User: The target is a DUF1934 domain-containing protein from an Oscillospiraceae bacterium: MSKKEAVISIKGTQFVDEQSDATELSVVGTLKKTDKGFVIEYDDYESVTGGKTVIALGDGALLMTRYGDITTEMYFKEGERSNSEYSTPYGNMTVGIYTVQLAYAEGENAVTVLLEYNIDFNSGFAARNILEISVNIKN
The starting binder is a nanobody: QVQLVESGGGLVQSGDSLRLSCTASGRIFIFLAMGWYRQAPGKRRELVADIRGPTSTNYADSVKGRFTISRDNTKDTVYLQMNSLKPEDTAVYYCNALRLQFSALYWGKGTQVTVSS

A model of the two together, with the target as the first chain:
């Protein structure tokens, strides 16, 4: 089960009320097939210290870990709510996540992921999120 | 790349008011939290106020009742209304914002506030 170099295209859109914050990026990262799914890894330049994202998917679930200026771990399974607590410069913040849709498909040299989820916080802040990922093995 | 720009600093007299603002440049961004920190020469940077989500505010004890933080989500803008200013409020004031989408923290370059007696 070797890592393969891949072009990873990501579109992340966050909605709060009628406002949206959309970001697209295309980077070279890796795809690793596992017994039950996939691990996707890539770096970005959004934070000053750099950023690394690891996405593990399998058994109808997705775990996203981001190593940026703060570290976050988000678990997604369609129709389920999860809660996480994050240490931030603003203190500990409790984040609730409800997974509206998780769909992924495998081609011979490609993986696509569609993730829709709602995020909420103790403060009453709620945001709808859509993450679209396309992974194409380089050759 | 997110860039935060502060404005509204200056030189005022004790008892005066100032309003600081901080805006993300370019396009609309959605921040989970925004806040203001300050640093006087030779001192540690300290929290002044923050706002988490749209309305959950927190203040340092030294500014409670005098300072008010608010935000305008349509412009990725946070404000600090500073009333009844004291010489002890003299510092460089820095804007800070957290964007969960990338687990990223952003800092502005700061704006000087000087309060004379």
């Amino acid at each position: 089960m070797s890592k393969k170099e891949a072009v990873i295209s990501i579109k992340g859109t966050q909605f709060v009320d009628e406002q949206s914050d959309a970001t697209e990026l295309s980077v070279v990262g890796t795809l690793k097939k596992t017994d039950k799914g996939f691990v996707i890894e890539y770096d970005d330049y959004e934070s000053v210290t750099g950023g690394k994202t690891v996405i593990a998917l399998g058994d109808g679930a997705l775990l996203m870990t981001r190593y940026g200026d703060i570290t976050t771990e988000m678990y997604f399974k369609e129709g389920e709510r999860s809660n996480s607590e994050y240490s931030t410069p603003y203190g500990n913040m409790t984040v609730g996540i409800y997974t509206v849709q998780l769909a992924y498909a495998e081609g011979e040299n490609a993986v696509t992921v569609l993730l829709e989820y709602n995020i909420d916080f103790n403060s009453g802040f709620a945001a709808r999120n859509i993450l679209e990922i396309s992974v194409n093995i380089k050759n | 790349q997110v860039q935060l720009v502060e404005s509204g600093g200056g030189l005022v007299q004790s008892g005066d008011s100032l309003r600081l603002s901080c805006t993300a440049s370019g396009r609309i961004f959605i921040f989970l939290a925004m806040g203001w920190y300050r640093q006087a020469p030779g001192k540690r940077r300290e929290l002044v106020a923050d706002i988490r989500g749209p309305t959950s505010t927190n203040y340092a004890d030294s500014v409670k009742g005098r300072f008010t933080i608010s935000r305008d989500n349509t412009k990725d803008t946070v404000y600090l209304q500073m009333n009844s200013l004291k010489p002890e409020d003299t510092a460089v004031y820095y804007c800070n914002a957290l964007r969960l989408q990338f687990s990223a923290l952003y800092w502005g370059k700061g704006t000087q506030v000087t309060v004379s007696s």
Where do they meet?

Reply: Mostly on the target's strands and adjoining loops. With sequential numbering along each chain, the binder's CDR1 lies near target Asp21 and Phe121, CDR2 meets Tyr90 and Met93, and CDR3 reaches Thr23, Arg66, Ile70 and Met74. All structures and binding effects here, however plausible, are predictions rather than measurements.

User: The first round changes the binder with Ile28Ser, Ala33Lys and Ser56Met. Is that an improvement?

Reply: No, a large predicted regression, so the starting design remains the running best. Ile28 and Ser56 only graze the target, while Ala33 rests against its Tyr90. A long, charged lysine may not fit there, but the variant has no reliable pose and the three effects can't be separated.

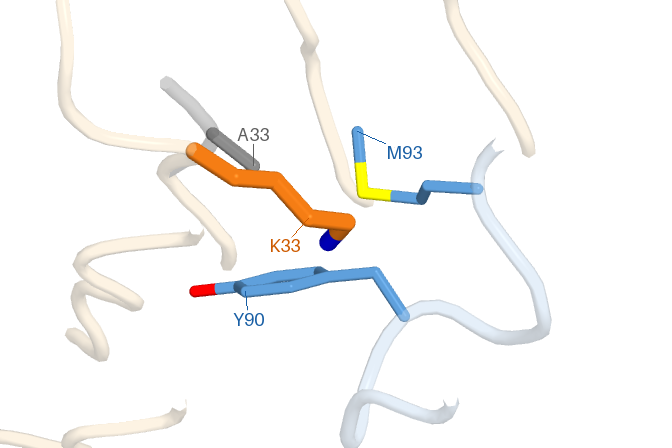
Ala33Lys overlaid on the earlier pose near Tyr90 and Met93, with the old side chain gray, the new one orange and target residues blue. Each close-up shows one of several predicted models, with close polar atoms joined by dashes; the discussion ignores those that don't recur across predictions.

User: Evaluate the effect of Phe29Ser on affinity.

Reply: Predicted affinity increases, making this the running best. In CDR1, Phe29 hardly reaches target Asp21, whereas serine contacts Val16 and hydrogen-bonds to Gln19. The pose shifts, and binder Arg27 loses its salt bridge to target Asp21. A small polar group seems to suit this spot better than an underused ring.

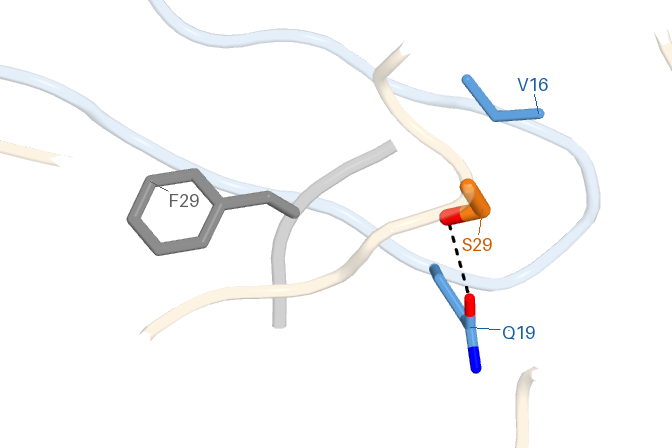
Phe29Ser near target Val16 and Gln19, with the old binder overlaid on the new pose.

User: What's the binding verdict on Phe31Leu?

Reply: Unfavorable: weaker predicted binding, so it is dropped. Phe31 only brushes target Phe125, and leucine makes no lasting contact. Binder Ser29 also loses its bond to target Gln19, so the ring may help by shaping CDR1.

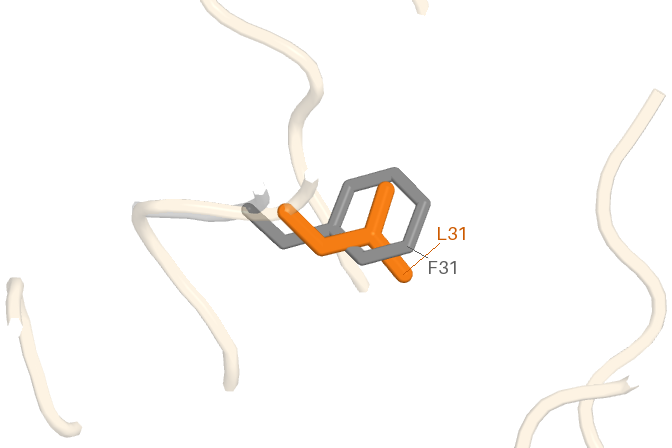
Phe31Leu, with no target residue close enough to draw.

User: Does the Gln101Tyr variant lose affinity?

Reply: No, predicted affinity is preserved, though the running best stays. This CDR3 glutamine hydrogen-bonds to the backbone of target Thr13 and Ile130. Tyrosine bonds to the backbone of Gly12 and Thr13 and lies against Gln14 and Thr23. Apparently either neutral hydrogen-bonding side chain can serve.

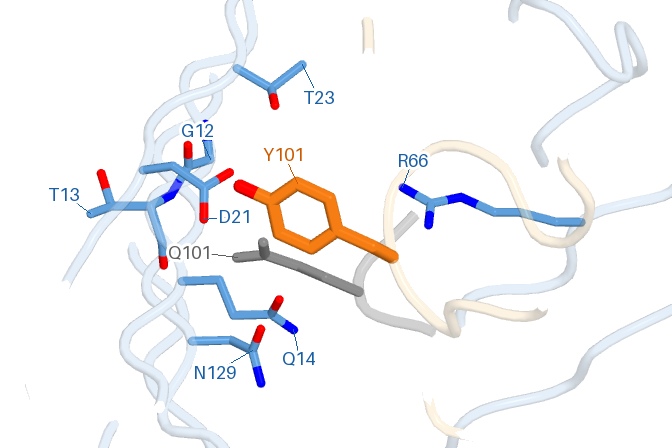
Gln101Tyr among target residues including Gly12, Thr13, Gln14 and Thr23.

User: Do Gly35Arg and Leu105Met together improve binding?

Reply: No, predicted binding is far worse, and both are discarded. Gly35's backbone hydrogen-bonds to target Tyr90, and Leu105 lies against Asp69, Ile70 and Pro89. The variant can't be placed with confidence. Arginine may crowd the space glycine leaves, though that change isn't isolated.

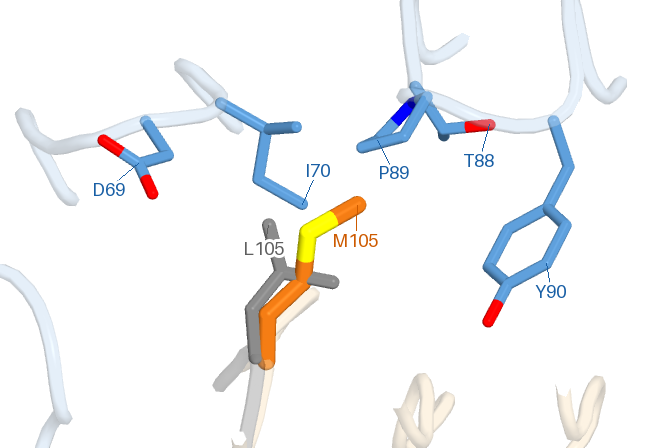
Leu105Met overlaid on the earlier pose near target Asp69, Ile70 and Pro89.

User: How does Asp50Asn affect affinity?

Reply: There is no discernible predicted effect, so Asp50 stays. Both side chains sit against target Tyr90 from CDR2, suggesting that this contact doesn't need the negative charge.

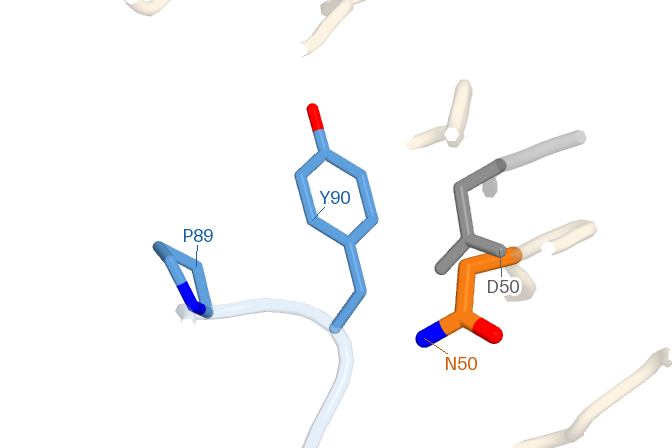
Asp50Asn beside target Pro89 and Tyr90.

User: What's the verdict on Ile30Leu, Leu32Tyr and Gly53Asn?

Reply: Unfavorable: modelled binding weakens, and none is kept. Leu30 trades target Gln14 for Val16 and Ser20. Tyr32 retains Met93, Phe121 and Phe125, and both it and Asn53 reach target Ser123. Elsewhere, binder Arg99 loses its bond to target Thr23. The contacts don't reveal which change is responsible.

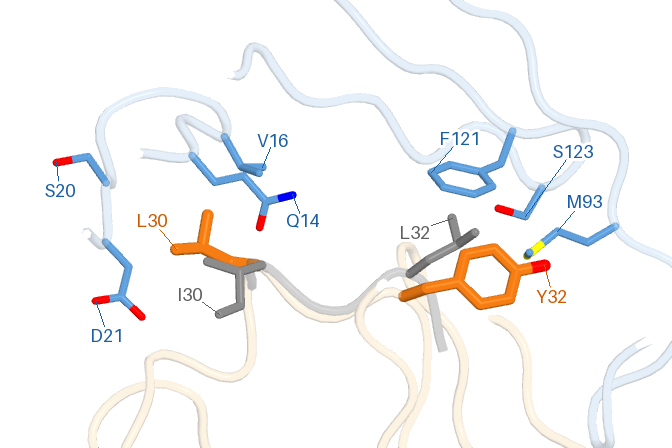
Ile30Leu and Leu32Tyr with target residues including Gln14, Val16, Met93 and Phe121.

User: Does Ile30Glu with Met34Pro lose affinity?

Reply: Yes, predicted affinity falls sharply, and the running best stands. Ile30 contacts target Gln14 and Asp21, and Met34 skims Tyr90. No dependable pose emerges for the variant. Glutamate might repel Asp21, and proline might distort the binder's backbone.

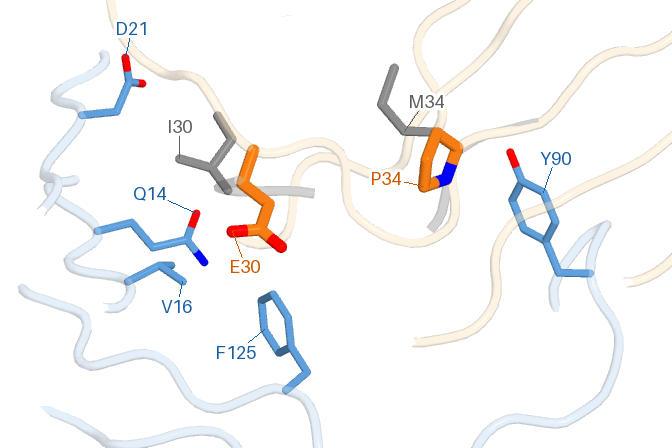
Ile30Glu and Met34Pro overlaid on the earlier pose near target Gln14, Asp21 and Tyr90.

User: Is Gln101Asp an improvement?

Reply: No, a large predicted regression, so glutamine stays. The hydrogen bonds to the target backbone vanish, the pose shifts, and aspartate only grazes target Gln14, Met74, Tyr117 and Ile119. Unlike glutamine or tyrosine, it is short, charged and unable to donate a side-chain hydrogen bond, which probably suits this partly hydrophobic spot poorly.

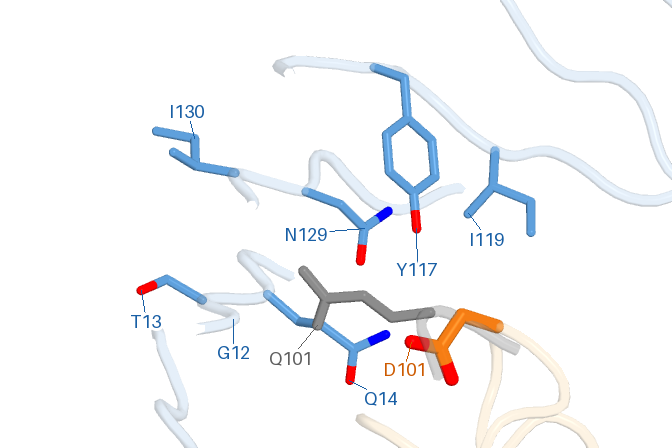
Gln101Asp among target residues including Thr13, Gln14, Tyr117 and Ile119.

User: Evaluate Arg27His together with Leu98Trp.

Reply: Computed affinity increases, and the pair joins the running best. His27 keeps arginine's contact with target Gln19 and adds a hydrogen bond. In CDR3, Leu98 touches target Thr88 and Tyr90, while tryptophan also covers Ile70, Tyr86 and Met93. Its broad ring plausibly suits that largely hydrophobic surface, but either change could supply the gain.

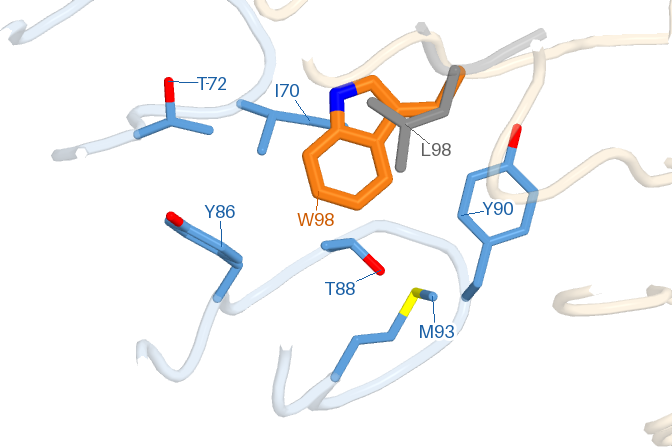
Leu98Trp with target residues including Ile70, Tyr86, Thr88, Tyr90 and Met93.

User: What's the verdict on Phe31His, Ala33Ile and Arg52Met?

Reply: Unfavorable: much weaker predicted binding, so all are dropped. His31 makes no stable contact, Ile33 trades target Tyr90 for Phe121, and Met52 keeps Phe121 but loses Tyr90 and Met93. The pose shifts, pulling binder His27 off target Gln19. Losing the grip on Tyr90 may contribute.

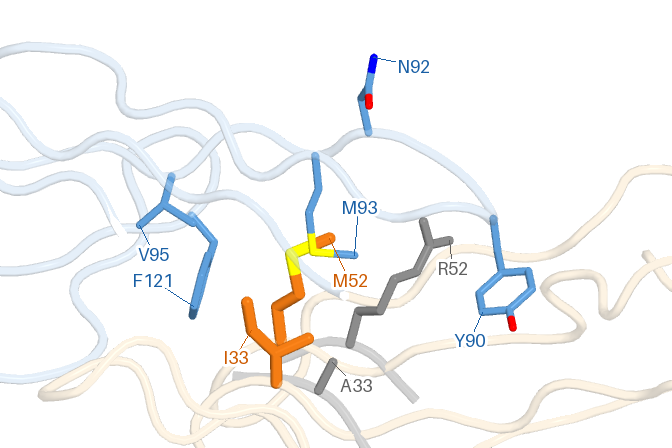
Arg52Met and Ala33Ile near target Tyr90, Met93 and Phe121.

User: Do Gln101Leu and Phe102Leu cost affinity?

Reply: Yes, predicted affinity is lost, and neither is kept. Leu101 can't make glutamine's hydrogen bond to the backbone of target Ile130. Phe102 spans target Ile10, Gly12, Thr23, Leu25 and Leu131, whereas leucine reaches only Ile10 and Leu131. Either the missing bond or the reduced coverage could matter.

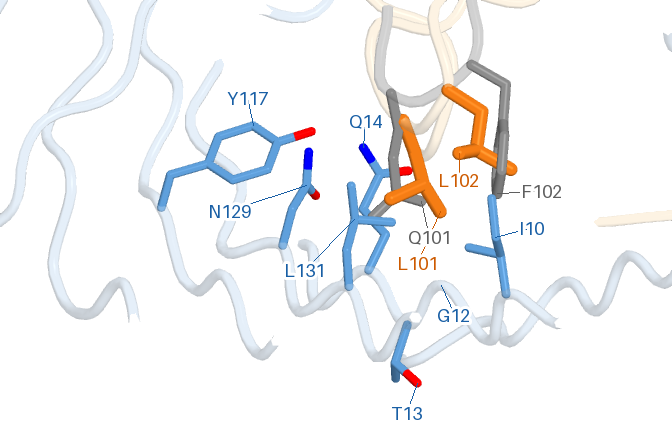
Gln101Leu and Phe102Leu near target residues including Ile10, Gly12 and Leu131.

User: Do Ala33Gly, Pro54Arg and Thr55Ser improve binding?

Reply: Yes, a predicted improvement, and all three enter the running best. Ala33's contacts with target Tyr90 and Met93 give way to a backbone hydrogen bond from Gly33 to Tyr90. In CDR2, Pro54 rests on target Gly124 and Phe125, while arginine forms a salt bridge with Asp17 and bonds to Gly124's backbone. Neither residue at 55 makes steady contact. The new polar links are plausible causes, though none is tested alone.

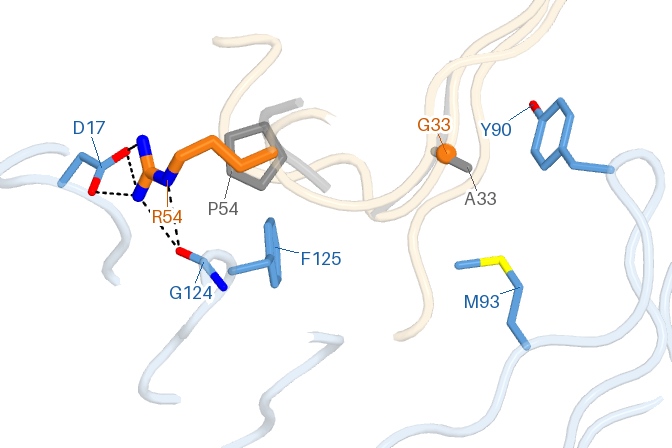
Pro54Arg and Ala33Gly with target residues including Asp17, Tyr90 and Gly124.

User: Evaluate the effect of Leu32Phe.

Reply: Predicted affinity drops steeply, so leucine stays. Leu32 nestles among target Met93, Val95, Phe121 and Phe125. Phenylalanine keeps the two aromatics but swaps Met93 and Val95 for Thr88 and Tyr90. The site appears to prefer a compact aliphatic shape, consistent with the earlier decline involving Tyr32.

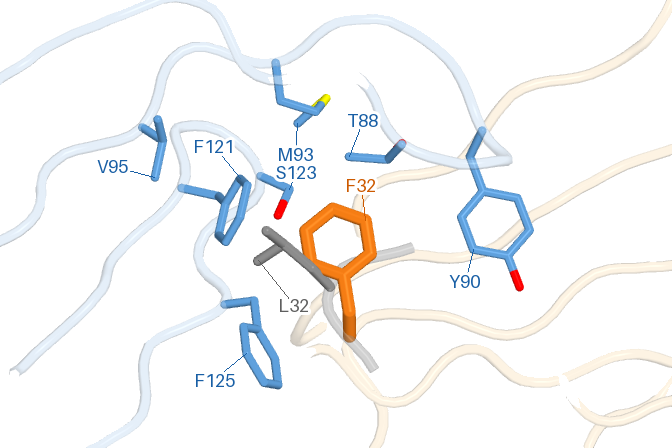
Leu32Phe among target residues including Tyr90, Met93, Val95, Phe121 and Phe125.

User: What's the verdict on His27Arg, Trp98Leu and Leu100Val?

Reply: Unfavorable: far weaker modelled binding, leaving the running best unchanged. Arg27 lacks the hydrogen bond to target Gln19, and Leu98 gives up Tyr86 and Thr88. Val100 gains a backbone bond to target Tyr86 but no longer reaches Met74 or Val95. The first two reverse an earlier gain, so valine's share is unclear.

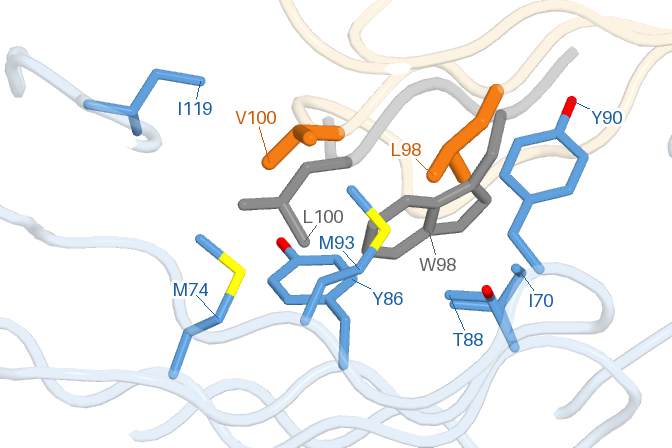
Trp98Leu and Leu100Val near target residues including Met74, Tyr86, Thr88 and Tyr90.

User: Does Phe102Tyr lose affinity?

Reply: No, predicted affinity holds about level, and Phe102 is retained. Tyrosine hydrogen-bonds to target Thr23 but gives up phenylalanine's contacts with Ile10, Gly12, Leu25 and Leu131. The new bond may compensate, although the contacts don't fully explain the tie.

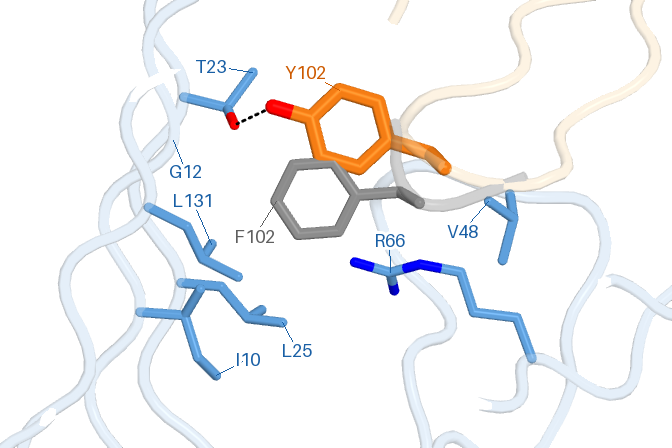
Phe102Tyr with target residues including Ile10, Thr23, Leu25 and Leu131.

User: Is Arg52Tyr an improvement?

Reply: No, a predicted regression, so arginine stays. Both touch target Tyr90, Met93 and Phe121, but with tyrosine, binder Leu32 loses target Met93 and Val95, and binder Leu47 loses Tyr90. The rigid ring may disturb neighbors that flexible arginine accommodates.

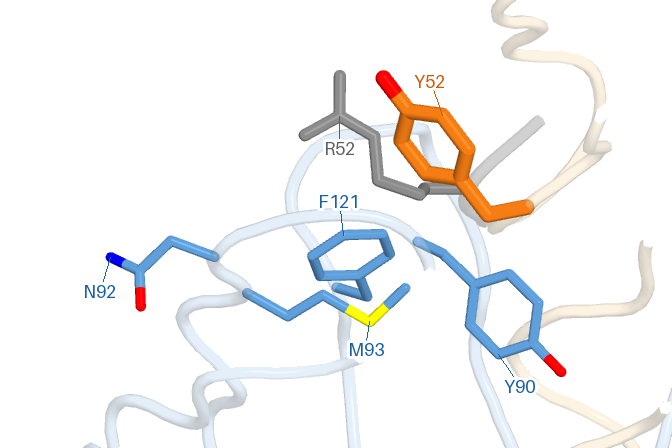
Arg52Tyr beside target Tyr90, Asn92, Met93 and Phe121.

User: How does Ser103Val affect affinity?

Reply: Predicted affinity increases, and this becomes the running best. In CDR3, serine hydrogen-bonds to target Thr72 and the Ile70 backbone, while valine simply rests against Thr23. Binder Leu100 gains contact with target Ile97 and a backbone bond to Tyr117, so better seating of the loop may outweigh the lost bonds.

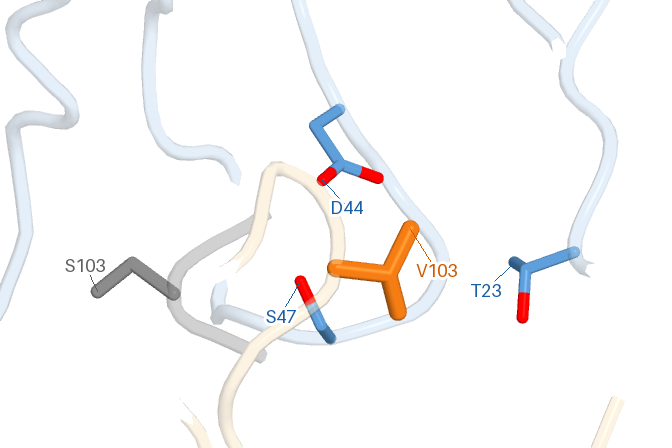
Ser103Val near target Thr23, Asp44 and Ser47, with the old binder overlaid on the new pose.

User: Which design is best overall?

Reply: The one carrying Arg27His, Phe29Ser, Ala33Gly, Pro54Arg, Thr55Ser, Leu98Trp and Ser103Val. It is predicted to bind far better than the start, with a confidently modelled interface. Its sequence is: QVQLVESGGGLVQSGDSLRLSCTASGHISIFLGMGWYRQAPGKRRELVADIRGRSSTNYADSVKGRFTISRDNTKDTVYLQMNSLKPEDTAVYYCNAWRLQFVALYWGKGTQVTVSS

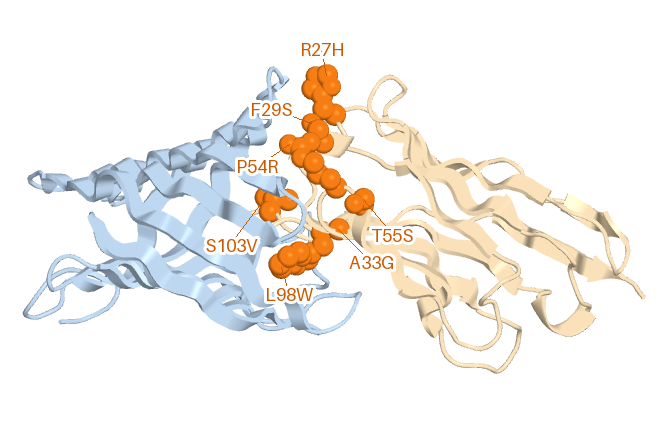
The final complex, with the target pale blue, the binder pale orange and side chains that differ from the start as orange spheres.

User: What does this target want from a binder?

Reply: The predictions favor well-fitted hydrophobic side chains at the center. Binder Leu32 sits among target Met93, Val95 and Phe121, and Leu100 reaches Met74, Tyr86 and Ile119. An aromatic at binder position 102 lies by target Thr23, with Val103 alongside. Target Tyr90 is a hub, surrounded by the binder's broad Trp98, flexible Arg52 and tiny Gly33.

Around that center, they favor polar partners: binder His27 and Ser29 for target Gln19, and Arg54 and Arg99 for target Asp17 and Asp21. Several of these residues arrive in groups or are never varied, so their individual worth is uncertain. Binder position 101 tolerates glutamine or tyrosine, and 50 takes aspartate or asparagine.

The clearest things to avoid in the binder are phenylalanine at 32, aspartate at 101, tyrosine at 52 and leucine at 31. Bulk at 33 or 35, glutamate at 30 and proline at 34 are also suspect, though only from combined changes.